The target is a lipase family protein from Burkholderia, and the sequence shown may be a single domain of it. The binder is a nanobody, a small one-domain antibody with three variable loops (CDR1 to CDR3). All structures and outcomes here are expected from a structure prediction model, not measured, and real binding may differ.

Target sequence: MTLVGHSLGAALAICAAAALTSAGRAPAAVYGFEPPRVAAGPRLGLLLAAVQINLFKNGNDVVPDVPLGWRHVALLTHIGVPALPFPNVEDHAIDRVIAALAPSTLGSTK

Starting binder sequence: QVQLQESGGGLVQAGGSLRLSCAASGSISDDSIFGWYRQAPGKQRELVAAILDDVEERYANSVKGRFTISRDNAANTVYLQMNSLKPEDTAVYYCNVQNLGTWPGTYEYWGQGTQVTVSS

A model of the two together, with the target as the first chain:
């Protein structure tokens, strides 16, 4: 089973992955687009360490930078071209995220 | 900047034991996760074990009861004790440290890998 979400849906997908993992039914993968930070500390990342988690941040979308003092459960893959040279919510829009996922606009990987 | 140096790999007969070590140089925050990963030929890299601080541990199902991760905070070194080794444990084993916090910063570092070969 693969969990996928955008924005709040990405946060919910990660929370669902945690619940499933705790029940011995870890998902095969999670894909999160423009997720807010969902972890207050490192323990959630430890719980999910064996789960394939793919998180994406388009341009300078501000949502993956909040809440302050929290963290993600996996490294972000940065995609797209920023709409503005500073944090913004234009890069949060799903149609801009979809456009940024075209093969020619994907950022460098590992 | 952190460097990770694995050691302790080698050839061992099935049923045998090995202890892998990973020495970290540089500054590592106390909320970092150390992990051991492995990659067999033709397969994807997979988590073997992870440790937060020196007490919270997580293991892949395939190694539970056989492998033990531990950390010596004073020596900045993480260990993987591998007992009851099987041929399917044959892989390159990588040490990893990851901190996904925002202060002093987000980072991930990998070691060079050490070969473990388990003969039948």
């Amino acid at each position: 089973m693969t969990l996928v979400g955008h924005s709040l849906g990405a946060a919910l997908a990660i929370c669902a992955a945690a619940a499933l993992t705790s029940a011995g039914r870890a998902p095969a993968a999670v894909y999160g687009f423009e997720p807010p930070r969902v972890a207050a500390g490192p323990r959630l990342g430890l719980l999910l360490a064996a789960v394939q988690i793919n998180l994406f941040k388009n341009g300078n979308d501000v949502v993956p930078d909040v809440p302050l003092g929290w963290r993600h459960v996996a490294l972000l893959t940065h995609i797209g071209v920023p709409a503005l040279p500073f944090p913004n919510v234009e890069d949060h829009a799903i149609d801009r995220v979809i456009a940024a996922l075209a093969p020619s606009t994907l950022g460098s990987t590992k | 900047q952190v460097q990770l140096q694995e050691s302790g790999g080698g050839l061992v007969q099935a049923g045998g034991s090995l202890r892998l070590s990973c020495a970290a140089s540089g500054s590592i925050s106390d909320d970092s996760i150390f992990g051991w990963y492995r990659q067999a030929p033709g397969k994807q890299r997979e988590l073997v074990a992870a440790i937060l601080d020196d007490v919270e541990e997580r293991y892949a199902n395939s190694v539970k009861g056989r492998f033990t991760i531990s950390r010596d905070n004073a020596a900045n070194t993480v260990y993987l004790q591998m007992n009851s080794l099987k041929p399917e444990d044959t892989a390159v084993y990588y040490c990893n440290v990851q901190n996904l916090g925002t202060w002093p910063g987000t980072y991930e570092y990998w070691g060079q890998g050490t070969q473990v070969t388990v003969s039948s």

Residues are numbered sequentially along each chain. In the starting design, the binder sits across a target helix (P42 to L47) and two loops (A49 and A50, then R71 to L75). From CDR1, D31 pairs its negative charge with the target's R71 and rests on P42, while I33 lies on L46. From the framework, L47 covers the target's A49 and A50. From CDR2, L52 covers P42, R43 and L46, E56 forms a salt bridge with R43, and R58 lies along L46 and L47. From CDR3, L100 nestles among H72, V73, A74 and L75, and E108 rests on L75. This is the first parent sequence; each trial is compared with the parent of the moment.

## Trial 1

What happens with D31T + R58H + L100I? D31 holds the target's R71 by charge, R58 lies on L46 and L47, and L100 fills the H72 to L75 loop.

Result: the trio is predicted to be strongly deleterious, and the parent sequence stays. The model finds no reliable placement, so no new contacts can be read. Threonine has no charge to offer R71, which may contribute, but the three substitutions cannot be separated.

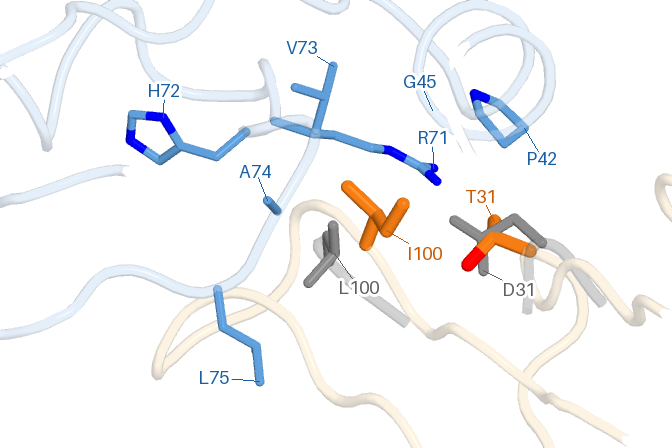
Close-up of D31T and L100I near target residues P42, R71, H72, V73, A74 and L75, with old side chains gray, new ones orange and target residues blue. Only one of the repeated predictions is pictured each time, with dashes for its possible hydrogen bonds; the text goes by what most predictions agree on, which may be fewer bonds.

## Trial 2

Now I33L + R58K + G101Y. I33 sits on the target's L46, R58 on L46 and L47, and G101, in CDR3, only grazes R71. Does keeping a positive charge at 58 help?

Result: predicted binding is much weaker, and the parent sequence is kept. The binder's position is again unresolved. Tyrosine is far larger than glycine, so crowding at 101 is possible, though unproven.

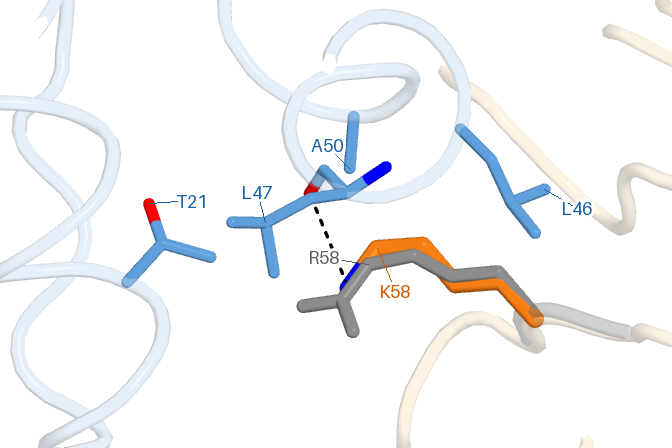
Close-up of R58K near target residues L46, L47 and A50.

## Trial 3

Consider R58N + Q98L + W103Y. R58 lies on the target's L46 and L47; Q98 and W103, both in CDR3, have no lasting contact with the target. Is a shorter, uncharged side chain at 58 a loss or a gain?

Result: the set is predicted to bind better, and all three substitutions carry forward into a new parent sequence. The side chain of N58 hydrogen-bonds to the backbone of L46 and L47 while still touching L46, and L98 now rests on L75. Y103 still touches nothing on the target. A likely reason is that a small polar group suits exposed backbone and a greasy one suits a leucine, but the shares are unknown.

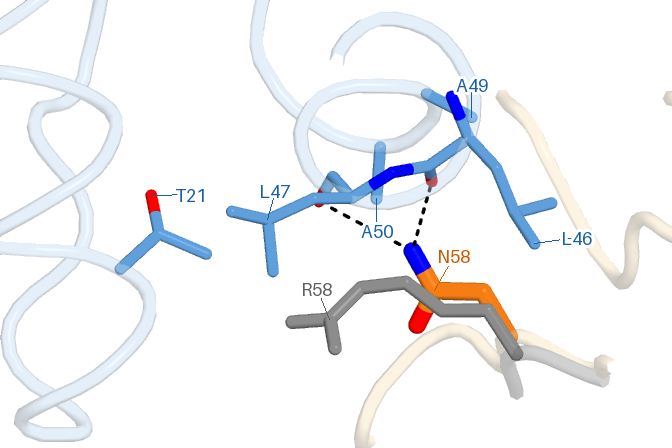
Close-up of R58N near target residues L46, L47, A49 and A50.

## Trial 4

The new parent sequence meets D31E + E56M + N58F. D31 pairs with the target's R71, E56 with R43, and N58 bonds to the backbone of L46 and L47. Can a longer acid and two greasier side chains do these jobs?

Result: this is computed to be highly unfavorable, so the parent sequence stands. No dependable pose emerges. Methionine cannot form a salt bridge with R43, nor can phenylalanine's side chain hydrogen-bond to backbone; either loss could matter.

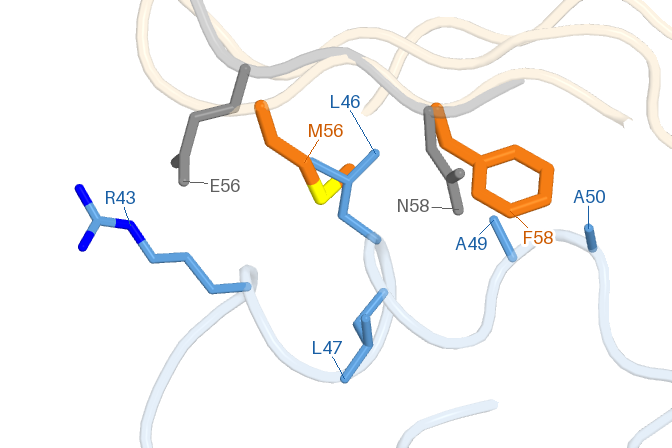
Close-up of E56M and N58F, laid onto the parent's pose, near target residues R43, L46, L47, A49 and A50.

## Trial 5

What of D31S + I51L + L100Y? D31 holds the target's R71, I51 in CDR2 skims L46, and L100 now packs against V73, A74 and L75.

Result: the combination is predicted to bind far worse and is dropped. The model cannot settle the binder's position. Serine lacks the charge that pairs with R71, and tyrosine is bulkier than leucine, so both are suspects.

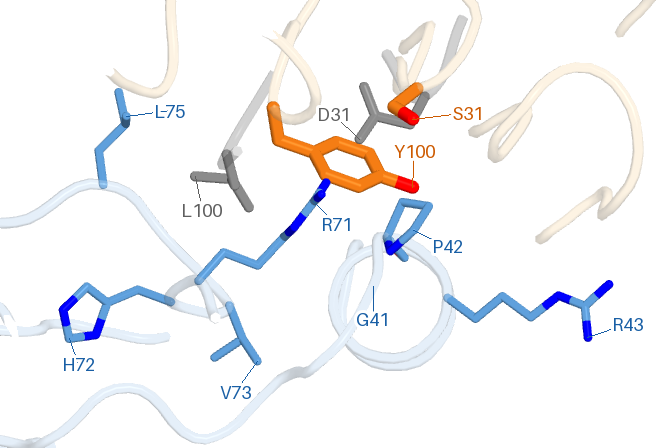
Close-up of D31S and L100Y, laid onto the parent's pose, near target residues P42, R43, R71, H72, V73 and L75.

## Trial 6

Next, D31L + E56R + L98I. Two acids that face target arginines, R71 and R43, are replaced, along with the leucine that rests on L75. What should charge alone suggest?

Result: a large loss in predicted binding, with the parent sequence unchanged and no trustworthy pose. E56R would set a positive charge against the positive R43, and D31L removes the partner of R71. Charge is the plausible culprit, though L98I came along too.

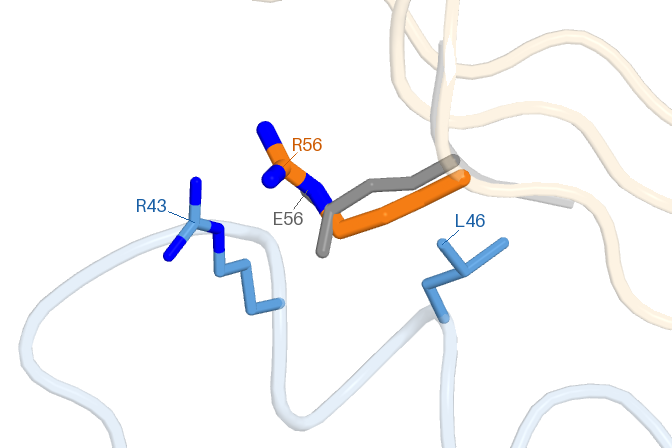
Close-up of E56R, laid onto the parent's pose, near target residues R43 and L46.

## Trial 7

Try I33F + N58E + G101D. I33 lies on the target's G45 and L46, N58 bonds to the backbone of L46 and L47, and G101 brushes R71. Might an added acid at 101 attract that arginine?

Result: predicted to be strongly deleterious; nothing is carried forward. The placement is too uncertain to show whether D101 meets R71. N58E puts a charge beside leucines, which is a likely cost.

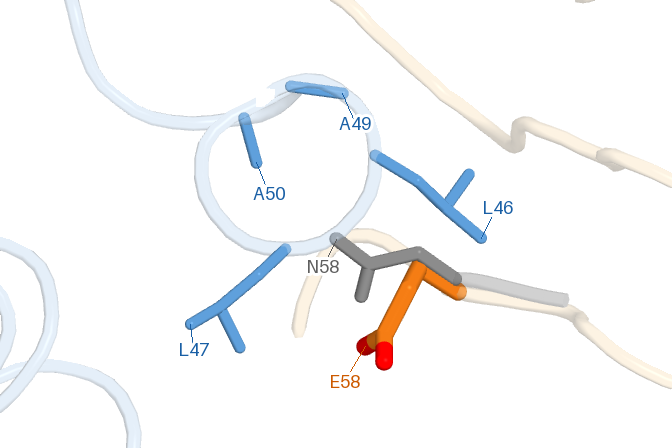
Close-up of N58E, laid onto the parent's pose, near target residues L46, L47, A49 and A50.

## Trial 8

I33F returns, now in I33F + A50E + G101E. I33 covers the target's G45 and L46, the binder's A50 in CDR2 lightly meets L46 and A49, and G101 skims R71. Is there room for all three?

Result: predicted binding is far weaker, and the parent sequence remains. Once more the pose is unresolved. Glutamate is larger than alanine and charged, a poor match for a site next to L46 and A49, but its effect is not isolated.

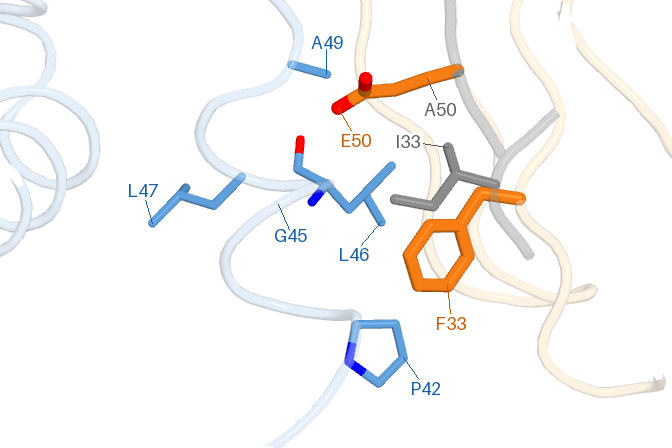
Close-up of I33F and A50E, laid onto the parent's pose, near target residues P42, G45, L46, L47 and A49.

## Trial 9

How much does N58's hydrogen bonding matter? In I51V + N58S + G101L, I51 skims the target's L46, N58 bonds to the backbone of L46 and L47 and rests on L46, and G101 grazes R71.

Result: the trio is computed to be highly unfavorable, and the parent sequence holds. This time contacts are visible. V51 still skims L46, S58 rests on L46 without the hydrogen bonds, L101 packs against R71, and the binder's T102 gains contact with the target's R37. The lost hydrogen bonds may explain part of the drop; the contacts gained do not offset it.

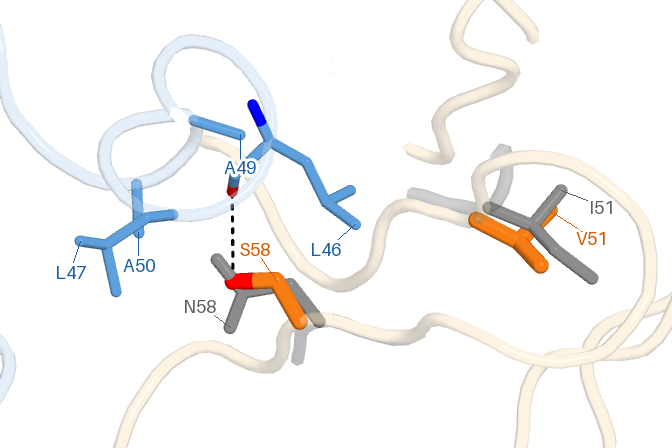
Close-up of I51V and N58S near target residues L46, L47, A49 and A50.

## Trial 10

Here come L98N + G101L + E108R. L98 and E108 both rest on the target's L75, and G101 grazes R71. What becomes of L75's cover?

Result: predicted to bind far worse, so the parent sequence is retained. N98 and R108 have no lasting target contact, and L101 only grazes R71. The whole pose moves: L100 leaves V73 and A74 and meets P42, while N58 loses its bond to the backbone of L47. Polar N98 is probably a poorer partner for L75 than leucine.

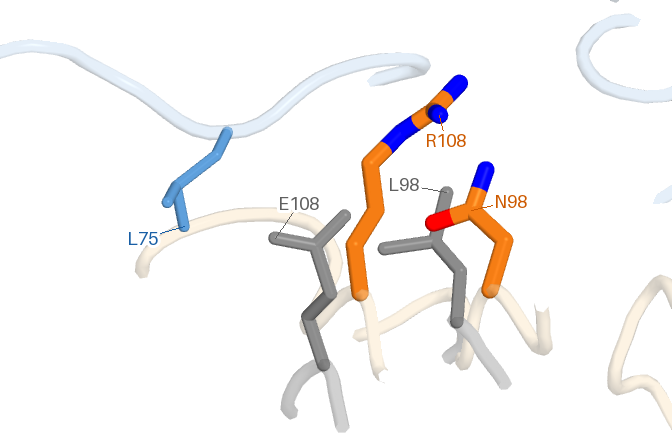
Close-up of L98N and E108R near target residue L75.

## Trial 11

Can smaller side chains serve in D31S + L100V + G101A? D31 pairs with the target's R71 and rests on P42, L100 packs against V73, A74 and L75, and G101 skims R71.

Result: strongly deleterious, by prediction, and the parent sequence is kept. S31 merely skims P42 and R71, V100 touches R71, H72 and A74, and A101 still skims R71. The side chain of Y37, in the framework, gains a hydrogen bond to the backbone of the target's A49. The lost charge pair with R71 is the clearest deficit.

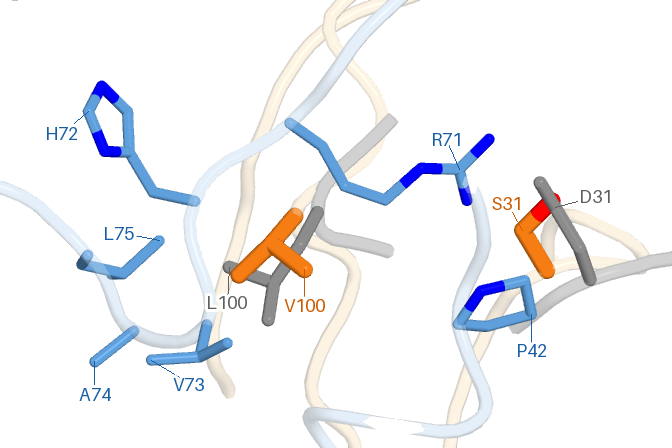
Close-up of D31S and L100V near target residues P42, R71, H72, V73, A74 and L75.

## Trial 12

Do greasy swaps preserve a greasy interface? I51F + L52I + L100I tests it: I51 skims the target's L46, L52 covers P42, R43 and L46, and L100 packs against V73, A74 and L75.

Result: no, predicted binding is much weaker, and the parent sequence stays. The model gives no firm pose. All three new residues are hydrophobic, so shape is a likelier problem than polarity.

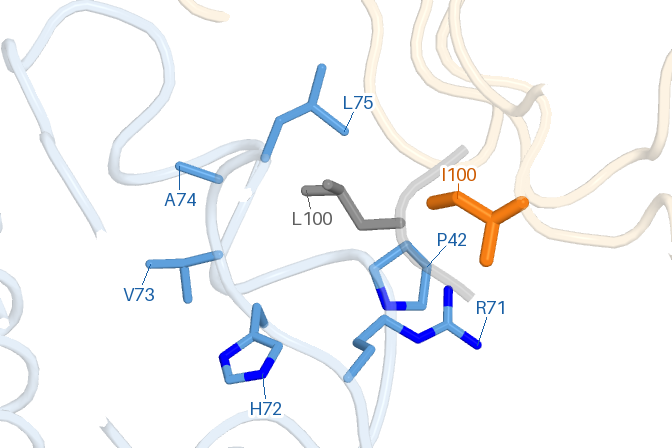
Close-up of L100I, laid onto the parent's pose, near target residues P42, R71, H72, V73, A74 and L75.

## Trial 13

D31S + A50F + N58S combines a lost charge, a larger side chain and a shorter polar one. D31 pairs with the target's R71, the binder's A50 lightly meets L46 and A49, and N58 bonds to the backbone of L46 and L47.

Result: this is predicted to be severely deleterious and is not adopted. The pose cannot be trusted. Phenylalanine is much larger than alanine, so crowding is one possibility beside the missing charge.

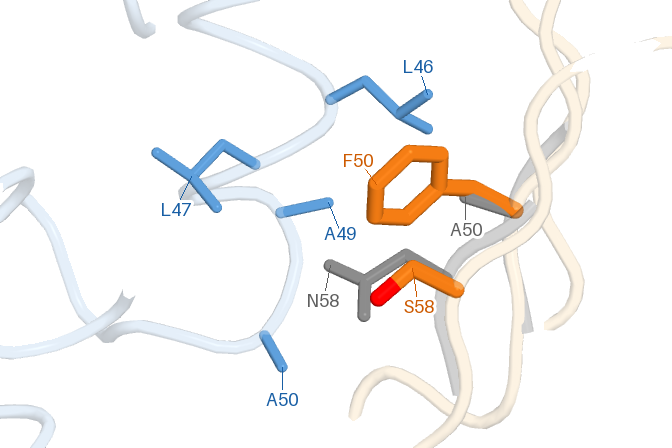
Close-up of A50F and N58S, laid onto the parent's pose, near target residues L46, L47, A49 and A50.

## Trial 14

What if E56V + N58D + Y103D are made together? E56 forms a salt bridge with the target's R43, N58 bonds to the backbone of L46 and L47, and Y103 has no lasting contact.

Result: computed to be highly unfavorable, leaving the parent sequence in place. No clear binding position appears. Valine cannot pair with R43's charge, and D58 is close to asparagine in size but adds a negative charge; either may hurt.

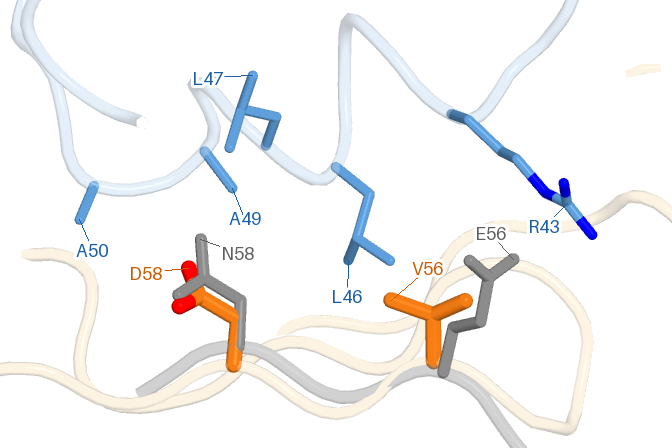
Close-up of E56V and N58D, laid onto the parent's pose, near target residues R43, L46, L47, A49 and A50.

## Trial 15

D31N + L52F + L98F keeps position 31 similar in size but neutral. D31 pairs with the target's R71, L52 covers P42, R43 and L46, and L98 rests on L75. Is size enough?

Result: predicted to bind far worse; the parent sequence survives. The new contacts are unknown for want of a solid pose. Asparagine cannot replace aspartate's charge, but two bulkier aromatic residues also arrive, so the cause stays open.

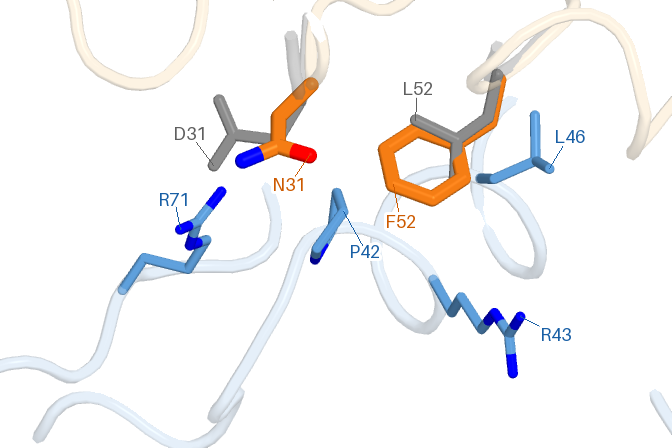
Close-up of D31N and L52F, laid onto the parent's pose, near target residues P42, R43, L46 and R71.

## Trial 16

Would more grease help over the helix? In I33M + N58I + L98V, I33 covers the target's G45 and L46, N58 bonds to the backbone of L46 and L47, and L98 rests on L75.

Result: predicted binding is weaker, plainly though not drastically, and the parent sequence stays. M33 and I58 both touch L46 and A49, but V98 loses its hold on L75. Isoleucine's side chain cannot hydrogen-bond, so N58's link to the backbone goes, which probably costs something.

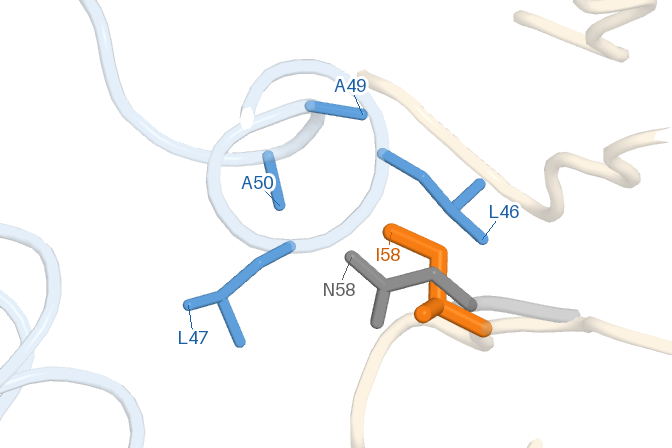
Close-up of N58I near target residues L46, L47, A49 and A50.

## Trial 17

Finally for this parent sequence, L100T + G105R + T106L. L100 packs against the target's V73, A74 and L75, G105 has no lasting contact, and T106 skims L75. Can a polar residue take over at 100?

Result: the set is predicted to be beneficial, and all three substitutions are adopted. The side chain of T100 hydrogen-bonds to the backbone of H72 and touches H72 and A74, while L106 rests on L75. R105 has no lasting contact. Y37 gains a hydrogen bond to the backbone of A49, and D31 no longer rests on P42. Perhaps a polar group now serves the loop's backbone while a leucine covers L75, but no single substitution can claim the gain.

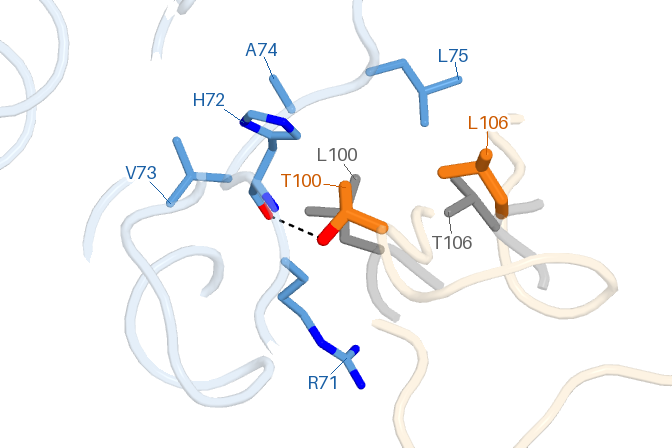
Close-up of L100T and T106L near target residues R71, H72, V73, A74 and L75.

## The best design

The best design is the starting sequence with R58N + Q98L + W103Y + L100T + G105R + T106L. It is predicted to bind better than the start, with moderate confidence in its interface.

Final binder sequence: QVQLQESGGGLVQAGGSLRLSCAASGSISDDSIFGWYRQAPGKQRELVAAILDDVEENYANSVKGRFTISRDNAANTVYLQMNSLKPEDTAVYYCNVLNTGTYPRLYEYWGQGTQVTVSS

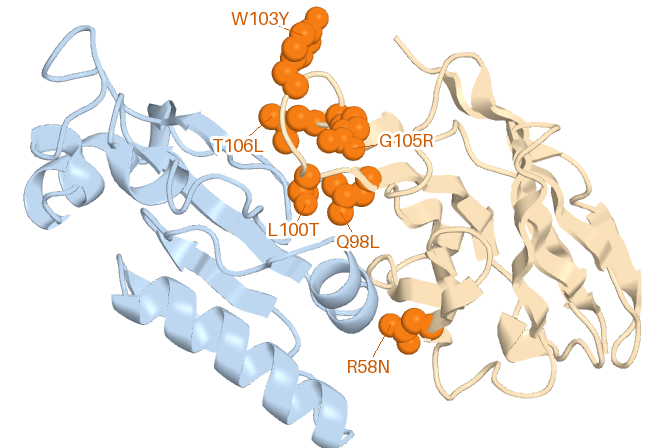
The whole final complex, with the target pale blue, the binder pale orange and the side chains that differ from the start shown as orange spheres.

## What this target wants from a binder

The predictions favor acids facing the two target arginines: D31 toward R71 and E56 toward R43. Every replacement tried at either position scores worse, always in company. Even D31E, which keeps the charge, fails alongside other changes, so charge may not be the only requirement.

At 58, the predictions favor asparagine, whose side chain bonds to the backbone of L46 and L47. Larger, charged, greasy and shorter replacements all do worse in their sets.

Greasy side chains suit the helix and L75. I33 and L52 cover the helix, and L98 and L106 cover L75. Similar hydrophobic residues at 33, 52 and 98 do not substitute well in the sets tried, so shape may matter too. L47 covers the target's A49 and A50 but is never varied.

At 100, threonine appears in the best design, while isoleucine, valine and tyrosine appear only in poorer sets. Its hydrogen bond to the backbone of H72 is a plausible advantage, not an isolated one.

The predictions advise against removing the acids at 31 and 56, enlarging A50 or G101, or replacing E108 with arginine. Each warning comes from combined substitutions, so single changes would be the fairest next test.